# A minibinder against a bacterial DUF3604 domain-containing protein

Target sequence: MRDPHAGWLQRVQIVKGWVENGEAKERVFDVACSDGLTPDPRTGRCGDNGATVNLADCGVSENKGAVELRTLWTDPTFDPNQRAFYYVRAIENPSCRWSTWDAIRAGVQPSPTMPKTIQERAWSSPVWYAPRV

Starting binder: QNKFEAFKRRFKREAEEEAKGIPNSRLIDASTSVFVIDDDDDDGRRRFILIAAKMFNNDDDDAVIVVFVRTAYFDDQ

In silico complex, binder last:
Amino acid sequence: MRDPHAGWLQRVQIVKGWVENGEAKERVFDVACSDGLTPDPRTGRCGDNGATVNLADCGVSENKGAVELRTLWTDPTFDPNQRAFYYVRAIENPSCRWSTWDAIRAGVQPSPTMPKTIQERAWSSPVWYAPRV
Amino acid sequence: QNKFEAFKRRFKREAEEEAKGIPNSRLIDASTSVFVIDDDDDDGRRRFILIAAKMFNNDDDDAVIVVFVRTAYFDDQ
């Protein structure tokens, strides 16, 4: 049976997209961190929450991450005269990749050239801003 | 089946109640998304991530986004 703590959230991001001089632009903001952390004011990023994966059995940390994250975020780059879209990206704690699970179930070593863990991601459909006409 | 739909409705209500705490704001746009994570599930368990986002202008003409994200596990029925 899989560890019930697998898939807890490490952080939440907002991805802002806009067009500037005919080119698509985007910026990623870390907007909520798990484990009582907040984004570093200098880097804008959540720090490491300390979640780990035991590669022998793919066990995950029990007291890291969050089942729920919520925030109220104000876009510090907002221009009321510029079209923009935003979507949310949720980042899970690290867990074993499928190939690592396969190797464990088969009793073999995973490929040394493949990453053994991954942070799964989920994202929302976008919300859209358009200037008033 | 019915349990998952009830869970989605409850999640949406909670996100709407959180957004009501923003005074003097104009709703610009909103989304509610369900994302399925493909787990190895011999017994039919699936993992979901629910995301609600609502965007407002506030009194200062800022763009404000309220975000709710929640994980859940449900057994297939």
């Amino acid at each position: 049976m899989r560890d019930p703590h697998a898939g807890w959230l490490q952080r939440v991001q907002i991805v802002k997209g806009w067009v500037e001089n005919g080119e698509a632009k985007e910026r990623v903001f870390d907007v909520a961190c798990s484990d009582g952390l907040t984004p570093d004011p200098r880097t804008g990023r959540c720090g490491d929450n300390g979640a780990t994966v035991n590669l022998a059995d793919c066990g995950v940390s029990e007291n890291k991450g969050a089942v729920e994250l919520r925030t109220l975020w104000t876009d510090p780059t907002f221009d009321p005269n510029q079209r923009a879209f935003y979507y949310v990206r949720a980042i899970e704690n690290p867990s074993c990749r499928w190939s690592t699970w396969d190797a464990i179930r088969a009793g073999v070593q995973p490929s040394p050239t493949m990453p053994k863990t991954i942070q799964e991601r989920a994202w929302s459909s976008p919300v859209w801003y358009a200037p008033r006409v | 089946q019915n349990k998952f739909e009830a869970f989605k409705r409850r999640f949406k209500r909670e996100a709407e109640e959180e957004a009501k705490g923003i005074p003097n704001s104009r709703l610009i746009d909103a989304s509610t998304s369900v994302f399925v994570i493909d787990d190895d599930d011999d017994d039919g368990r699936r993992r979901f991530i629910l995301i609600a986002a609502k965007m407002f202008n506030n009194d200062d003409d800022d763009a404000v986004i309220v975000v709710f994200v929640r994980t859940a596990y449900f057994d297939d029925q």

All structures here are computed, and calculation, not experiment, decides whether a change helps binding, hurts it or leaves it alone.

## The first and third strands

The first variant of the starting template is D29N+V67Y. In the binder's first strand, D29 rests on target V127 and hydrogen-bonds to the W128 backbone; in its third, V67 lies against target I14, T71 and V88. The variant is predicted to bind far worse. N29 preserves the old contacts, while Y67 leaves V88 and reaches target V12, V31 and R70. The tyrosine is the likelier cause, probably too bulky for the valine's place.

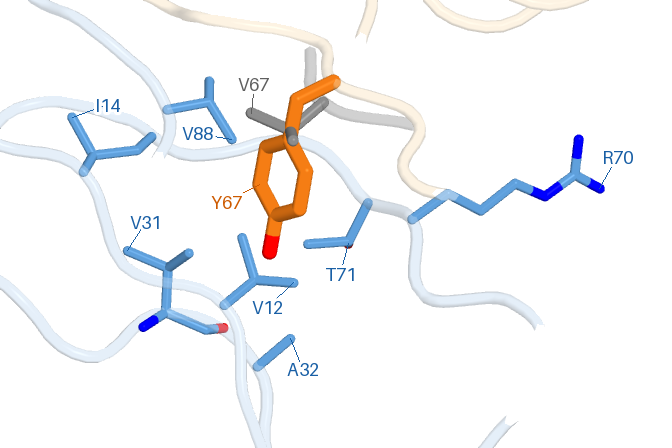
V67Y near target I14, V31 and V88, with the old side chain gray, the new one orange and target residues blue. These views use one predicted model apiece and draw its polar contacts as dashes; only those that persist from model to model count as bonds in the text.

F7H+Y73E alters F7, a helix residue with no lasting target contact, and Y73, which hydrogen-bonds to the backbone of target A6. Predicted binding is about the same, so the template stays. Neither new residue engages the target, suggesting that the A6 bond is dispensable.

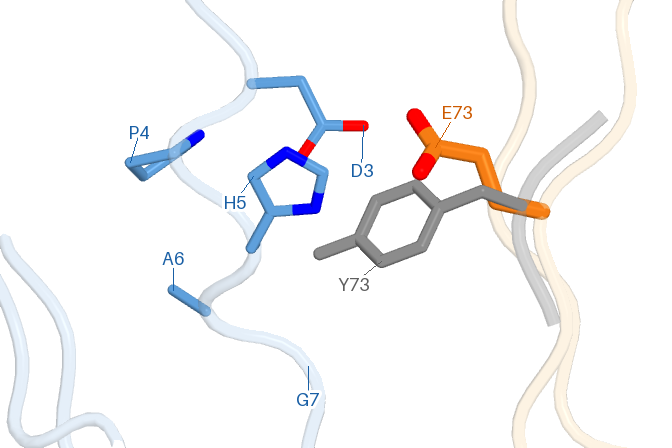
Y73E beside target D3, A6 and G7.

D29L+Y73W replaces the binder side chains that bond to the target backbone at W128 and A6. The calculation disfavors it. L29 touches target V127 and W128 but cannot hydrogen-bond, W73 only grazes D3 and A6, and binder M55 loses W128. Since the A6 bond seems expendable, the loss at 29 is the more plausible cause, though the tryptophan may contribute.

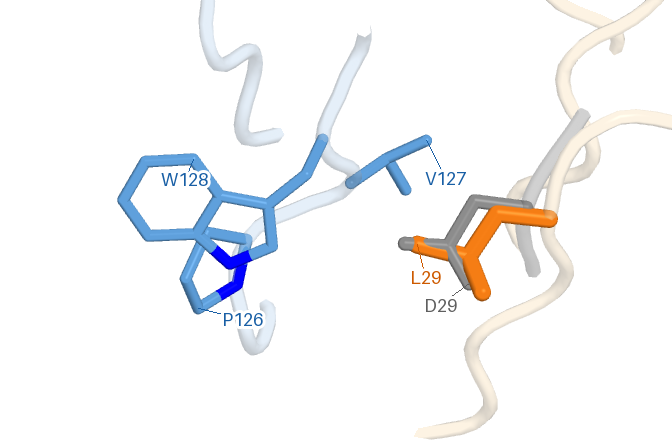
D29L with target P126, V127 and W128.

I37V+Y73K shortens I37, which leans on target E120, and replaces the tyrosine bonded to target A6. The two designs perform alike in silico, and the template is kept. V37 still reaches E120, while K73 merely brushes target M1. Position 73 apparently tolerates either charge.

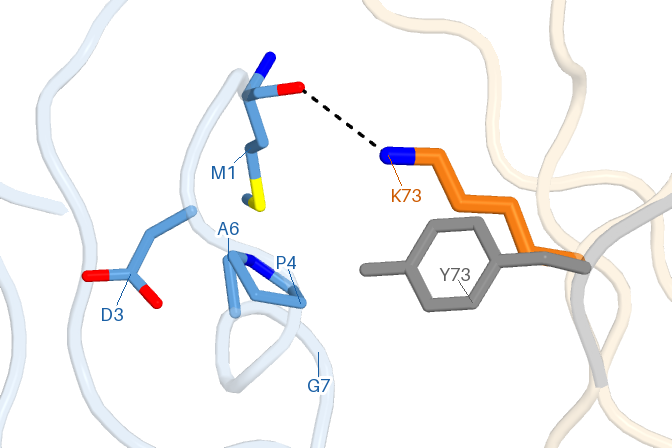
Y73K near target M1, D3 and A6.

## The strands facing target L72, R70 and A122

In V66N+V67A, the outgoing valines touch target L72 (from position 66) and I14, T71 and V88 (from 67). Binding is predicted to hold steady, and neither mutation is adopted. N66 stays against L72; A67 gives up I14 but keeps V88 and the backbone hydrogen bond to T71. Position 67 seems to accept shrinking more readily than growth, perhaps because strand pairing survives without crowding.

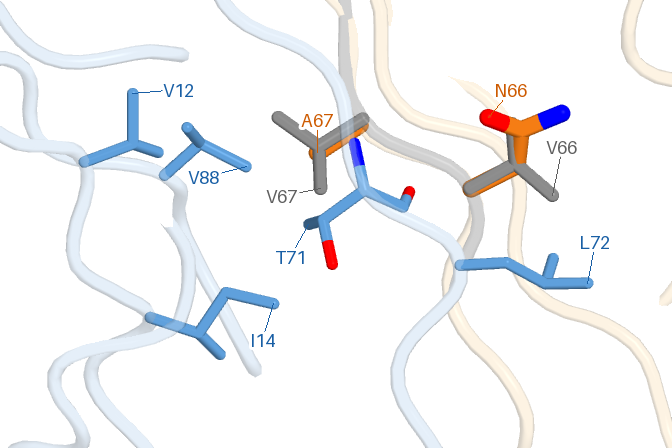
V66N and V67A with target I14, T71, L72 and V88.

R47L+F68L removes R47, which touches target G7 and forms a salt bridge with E92, and F68, which lies on target R70. The calculation has no preference, leaving the template in place. L47 only skims its neighbors, while L68 meets target E68 and R70. New salt bridges, from binder R10 to target E68 and binder E14 to target R70, may offset the lost one.

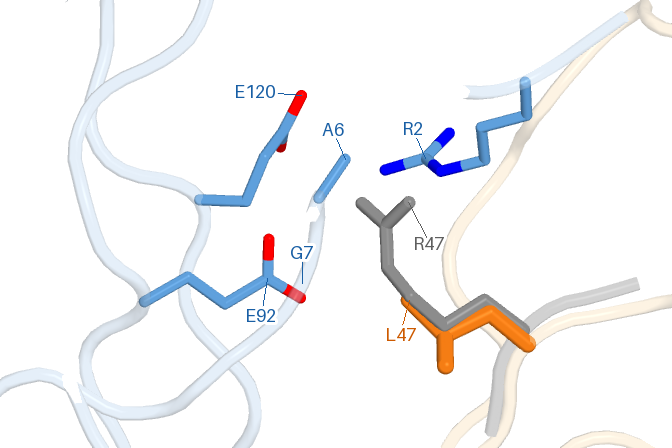
R47L near target G7, E92 and E120.

F35V+R45E trims the ring that covers target A122 and W123 and reverses the charge of R45, which has no stable target partner. No real change in binding is predicted, and the template remains. V35 retains A122 but not W123, and E45 stays unengaged, so an aromatic ring at 35 appears optional.

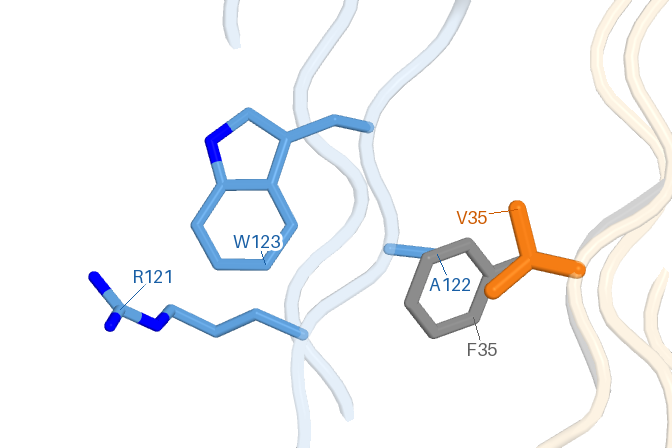
F35V with target R121, A122 and W123.

F68Y+Y73L changes the binder rings that meet target R70 and A6. It performs on a par with the template in silico and is not retained. Y68 keeps R70 and adds a hydrogen bond to target E68, while L73 makes no lasting contact. The new bond may do little more than replace one to water.

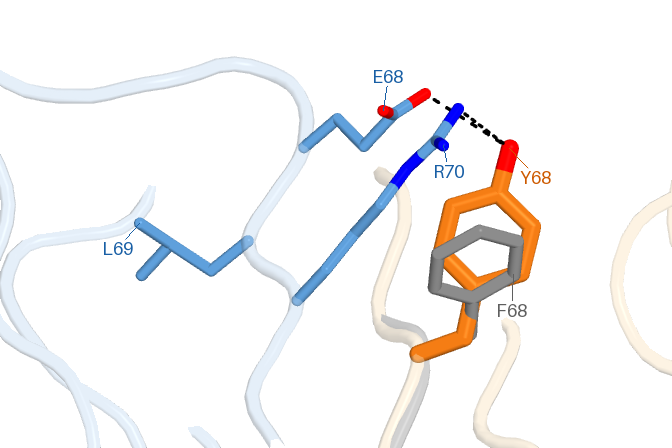
F68Y beside target E68, L69 and R70.

D39N+V66L pairs a loop mutation, at an aspartate with no persistent target contact, with an enlargement of the valine on target L72. It is predicted to strengthen binding and becomes the template. L66 lies on L72 and N39 lightly touches target W98, while binder V64 loses target T74. Leucine may cover L72 more fully, or the acidic binder loop may benefit from shedding a charge; the variant cannot separate these explanations.

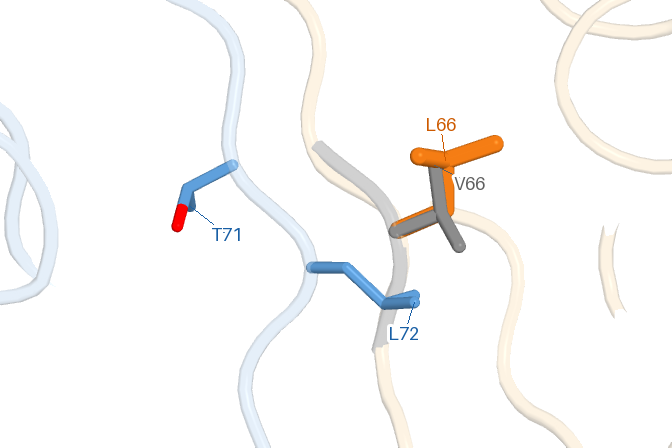
V66L next to target T71 and L72.

## The hydrophobic patch around target Y86 and V88

F35L+I65A reduces F35, over target A122 and W123, and I65, nestled among target I14, W73 and Y86. The pair is predicted to diminish binding and is dropped. L35 keeps both partners, but A65 retains only the backbone hydrogen bond to W73, and binder I51 and M55 also lose contacts. Because valine was tolerated at 35, a hydrophobic gap at 65 is the likely reason.

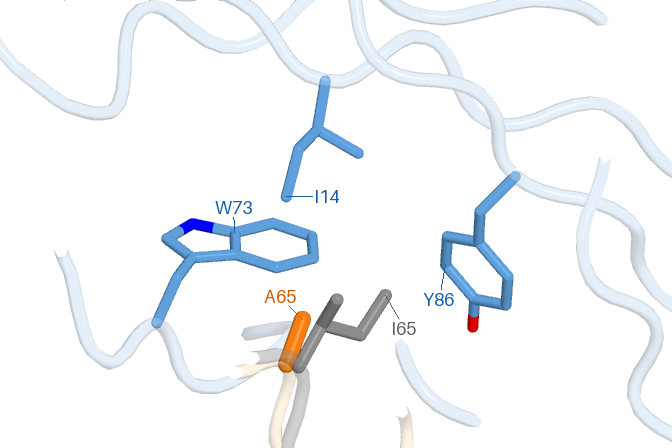
I65A with target I14, W73 and Y86.

A53V+F68M enlarges A53, a second-strand residue just within reach of target V88 and V127, and swaps out the ring on target R70. This variant outperforms the template in silico and replaces it, carrying D39N+V66L along. V53 now sits against both valines, and M68 keeps R70. Filling the nonpolar space at 53 is the likelier source of the gain, since earlier variants at 68 were neutral, but neither mutation is tested alone.

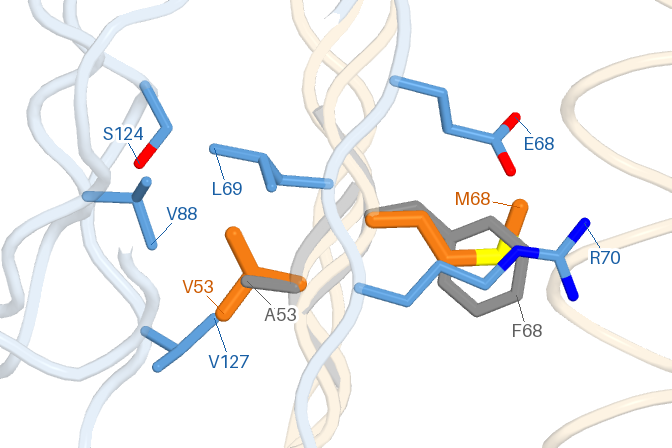
A53V and F68M with target R70, V88 and V127.

S33T+I65L makes conservative changes to S33, which touches target S124 and bonds to the S125 backbone, and to I65, amid target I14, W73 and Y86. Predicted binding is essentially unchanged, so the template stands. Both replacements keep those contacts, suggesting that hydrophobic volume at 65 matters more than branching.

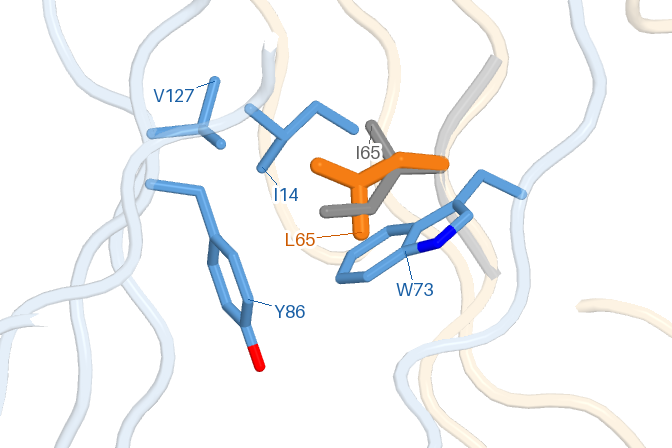
I65L among target I14, W73, Y86 and V127.

## The strand ends and the acidic loop

I28V+D41Y shortens I28, on target Y129, and replaces D41, a loop residue without a regular target partner. The calculation rates it level with the template, which is kept. V28 still meets Y129. Y41 reaches target W98, W101 and R105 and hydrogen-bonds to D102, but the cost of ordering a flexible loop may cancel these gains.

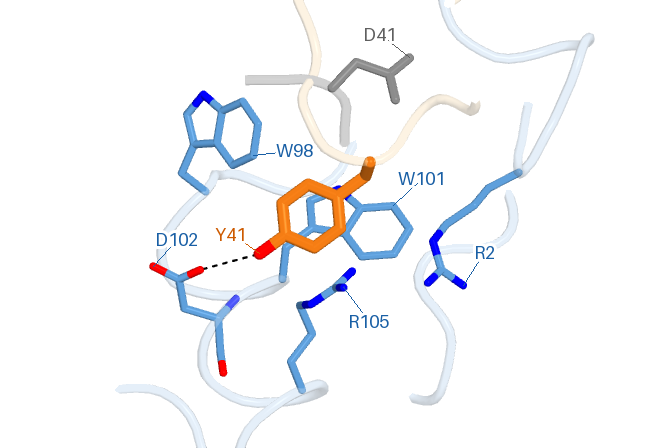
D41Y with target W98, W101, D102 and R105.

In M55L+A63L, the original M55 spans target Y86, V127, W128 and Y129, while A63 touches target F78 and pairs with the D75 backbone. It is predicted to bind about as well as the template and is not taken up. L55 keeps the methionine's partners, and L63 adds Y86 and Y129. The contacts do not explain why this brings no gain.

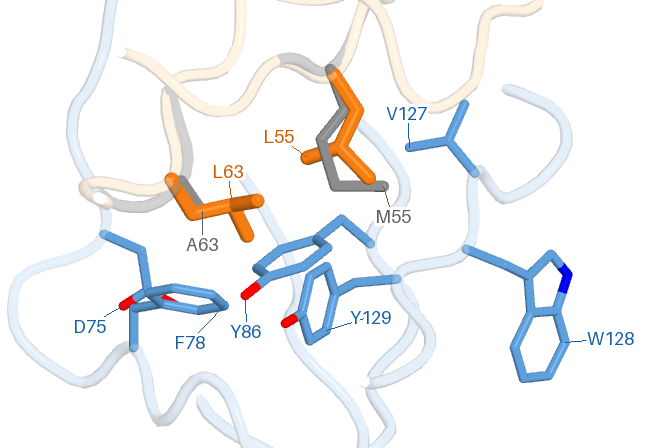
M55L and A63L with target F78, Y86, W128 and Y129.

R45K+D62E exchanges R45, which does not engage the target, and D62, which rests on target T74. The outcome in silico is a tie, and the template continues. K45 stays unengaged and E62 still meets T74, as befits swaps that preserve charge.

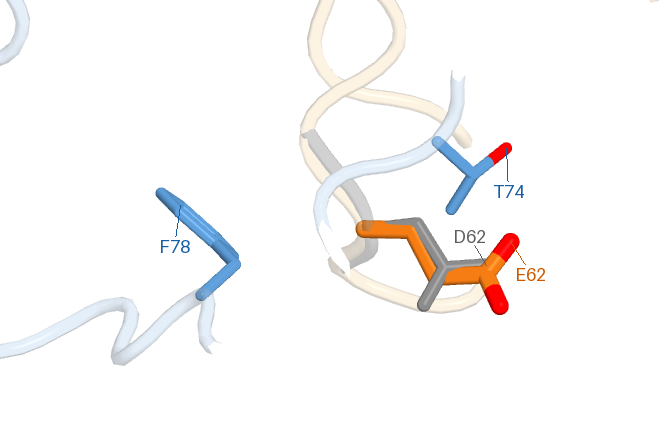
D62E beside target T74 and F78.

S33T+Y73E combines earlier mutations of the binder residues bonded to the target backbone at S125 and A6. The calculation neither favors nor disfavors it, so the template is unchanged. T33 keeps its bond and E73 loses the A6 bond. Elsewhere, binder D41 gains a salt bridge to target R2 and binder T71 a bond to the backbone of target V67, with no evident net benefit.

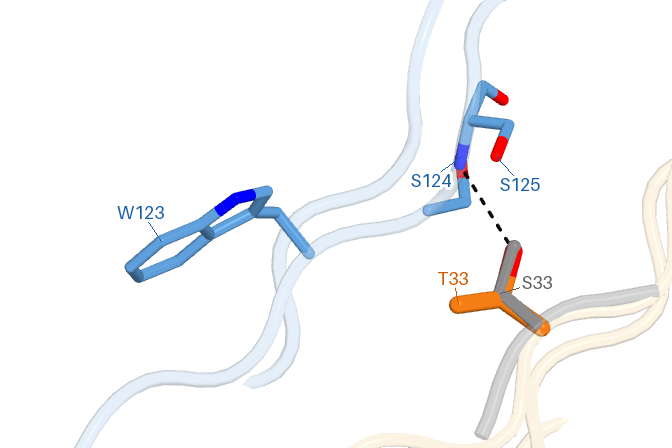
S33T with target W123, S124 and S125.

D41R+Y73E reverses the charge of the unpartnered D41 and again removes the tyrosine bonded to target A6. Binding is predicted to stay much the same, and neither mutation is kept. R41 only grazes target W98 and E73 finds no lasting partner, so both charges probably remain exposed to solvent.

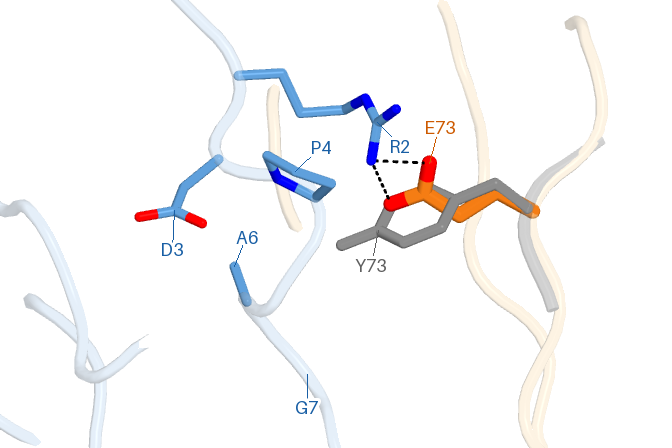
Y73E near target R2, D3 and A6.

F35M+A63I replaces the ring on target A122 and W123 and the alanine beside target D75 and F78. The variant matches the template in silico without displacing it. M35 keeps both partners and I63 extends to target Y86 and Y129, while binder I28 loses Y129. That exchange may leave the edge of the patch no better covered.

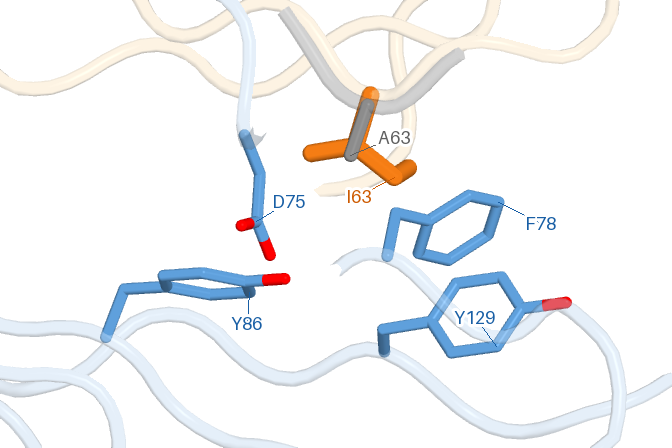
A63I with target D75, F78, Y86 and Y129.

## What this target wants

The best design carries D39N+A53V+V66L+F68M. It is predicted to bind better than the starting design, and its interface is modelled with confidence.

Final binder: QNKFEAFKRRFKREAEEEAKGIPNSRLIDASTSVFVIDNDDDDGRRRFILIAVKMFNNDDDDAVILVMVRTAYFDDQ

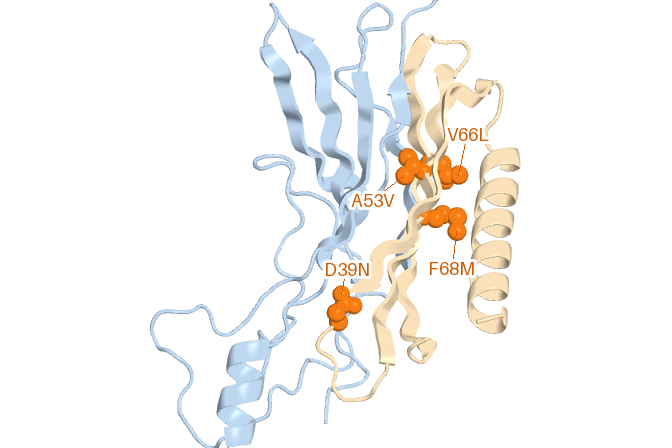
The final complex, with the target pale blue, the binder pale orange and side chains that differ from the start as orange spheres.

The predictions favor a binder whose third strand pairs with the target backbone, through binder positions 63, 65, 67, 69 and 71, and whose sheet lays nonpolar side chains over target I14, Y86, V88 and V127. Position 65 appears to need isoleucine or leucine, 67 a small residue such as valine or alanine, and 55 methionine or leucine. Valine at 53 and leucine at 66 belong to the favored variants, though each shares credit with a partner mutation, methionine at 68 and asparagine at 39 respectively. Along the first strand, the models favor keeping polar residues at 29 and 33 that can hydrogen-bond to the backbone of target W128 and S125.

The mutations to avoid, each inferred from a disfavored pair, are tyrosine at 67, alanine at 65 and leucine at 29, with some doubt also over tryptophan at 73. Position 73 otherwise seems permissive, as do 35 and 45, and extra contacts from 41 or 63 bring no predicted gain.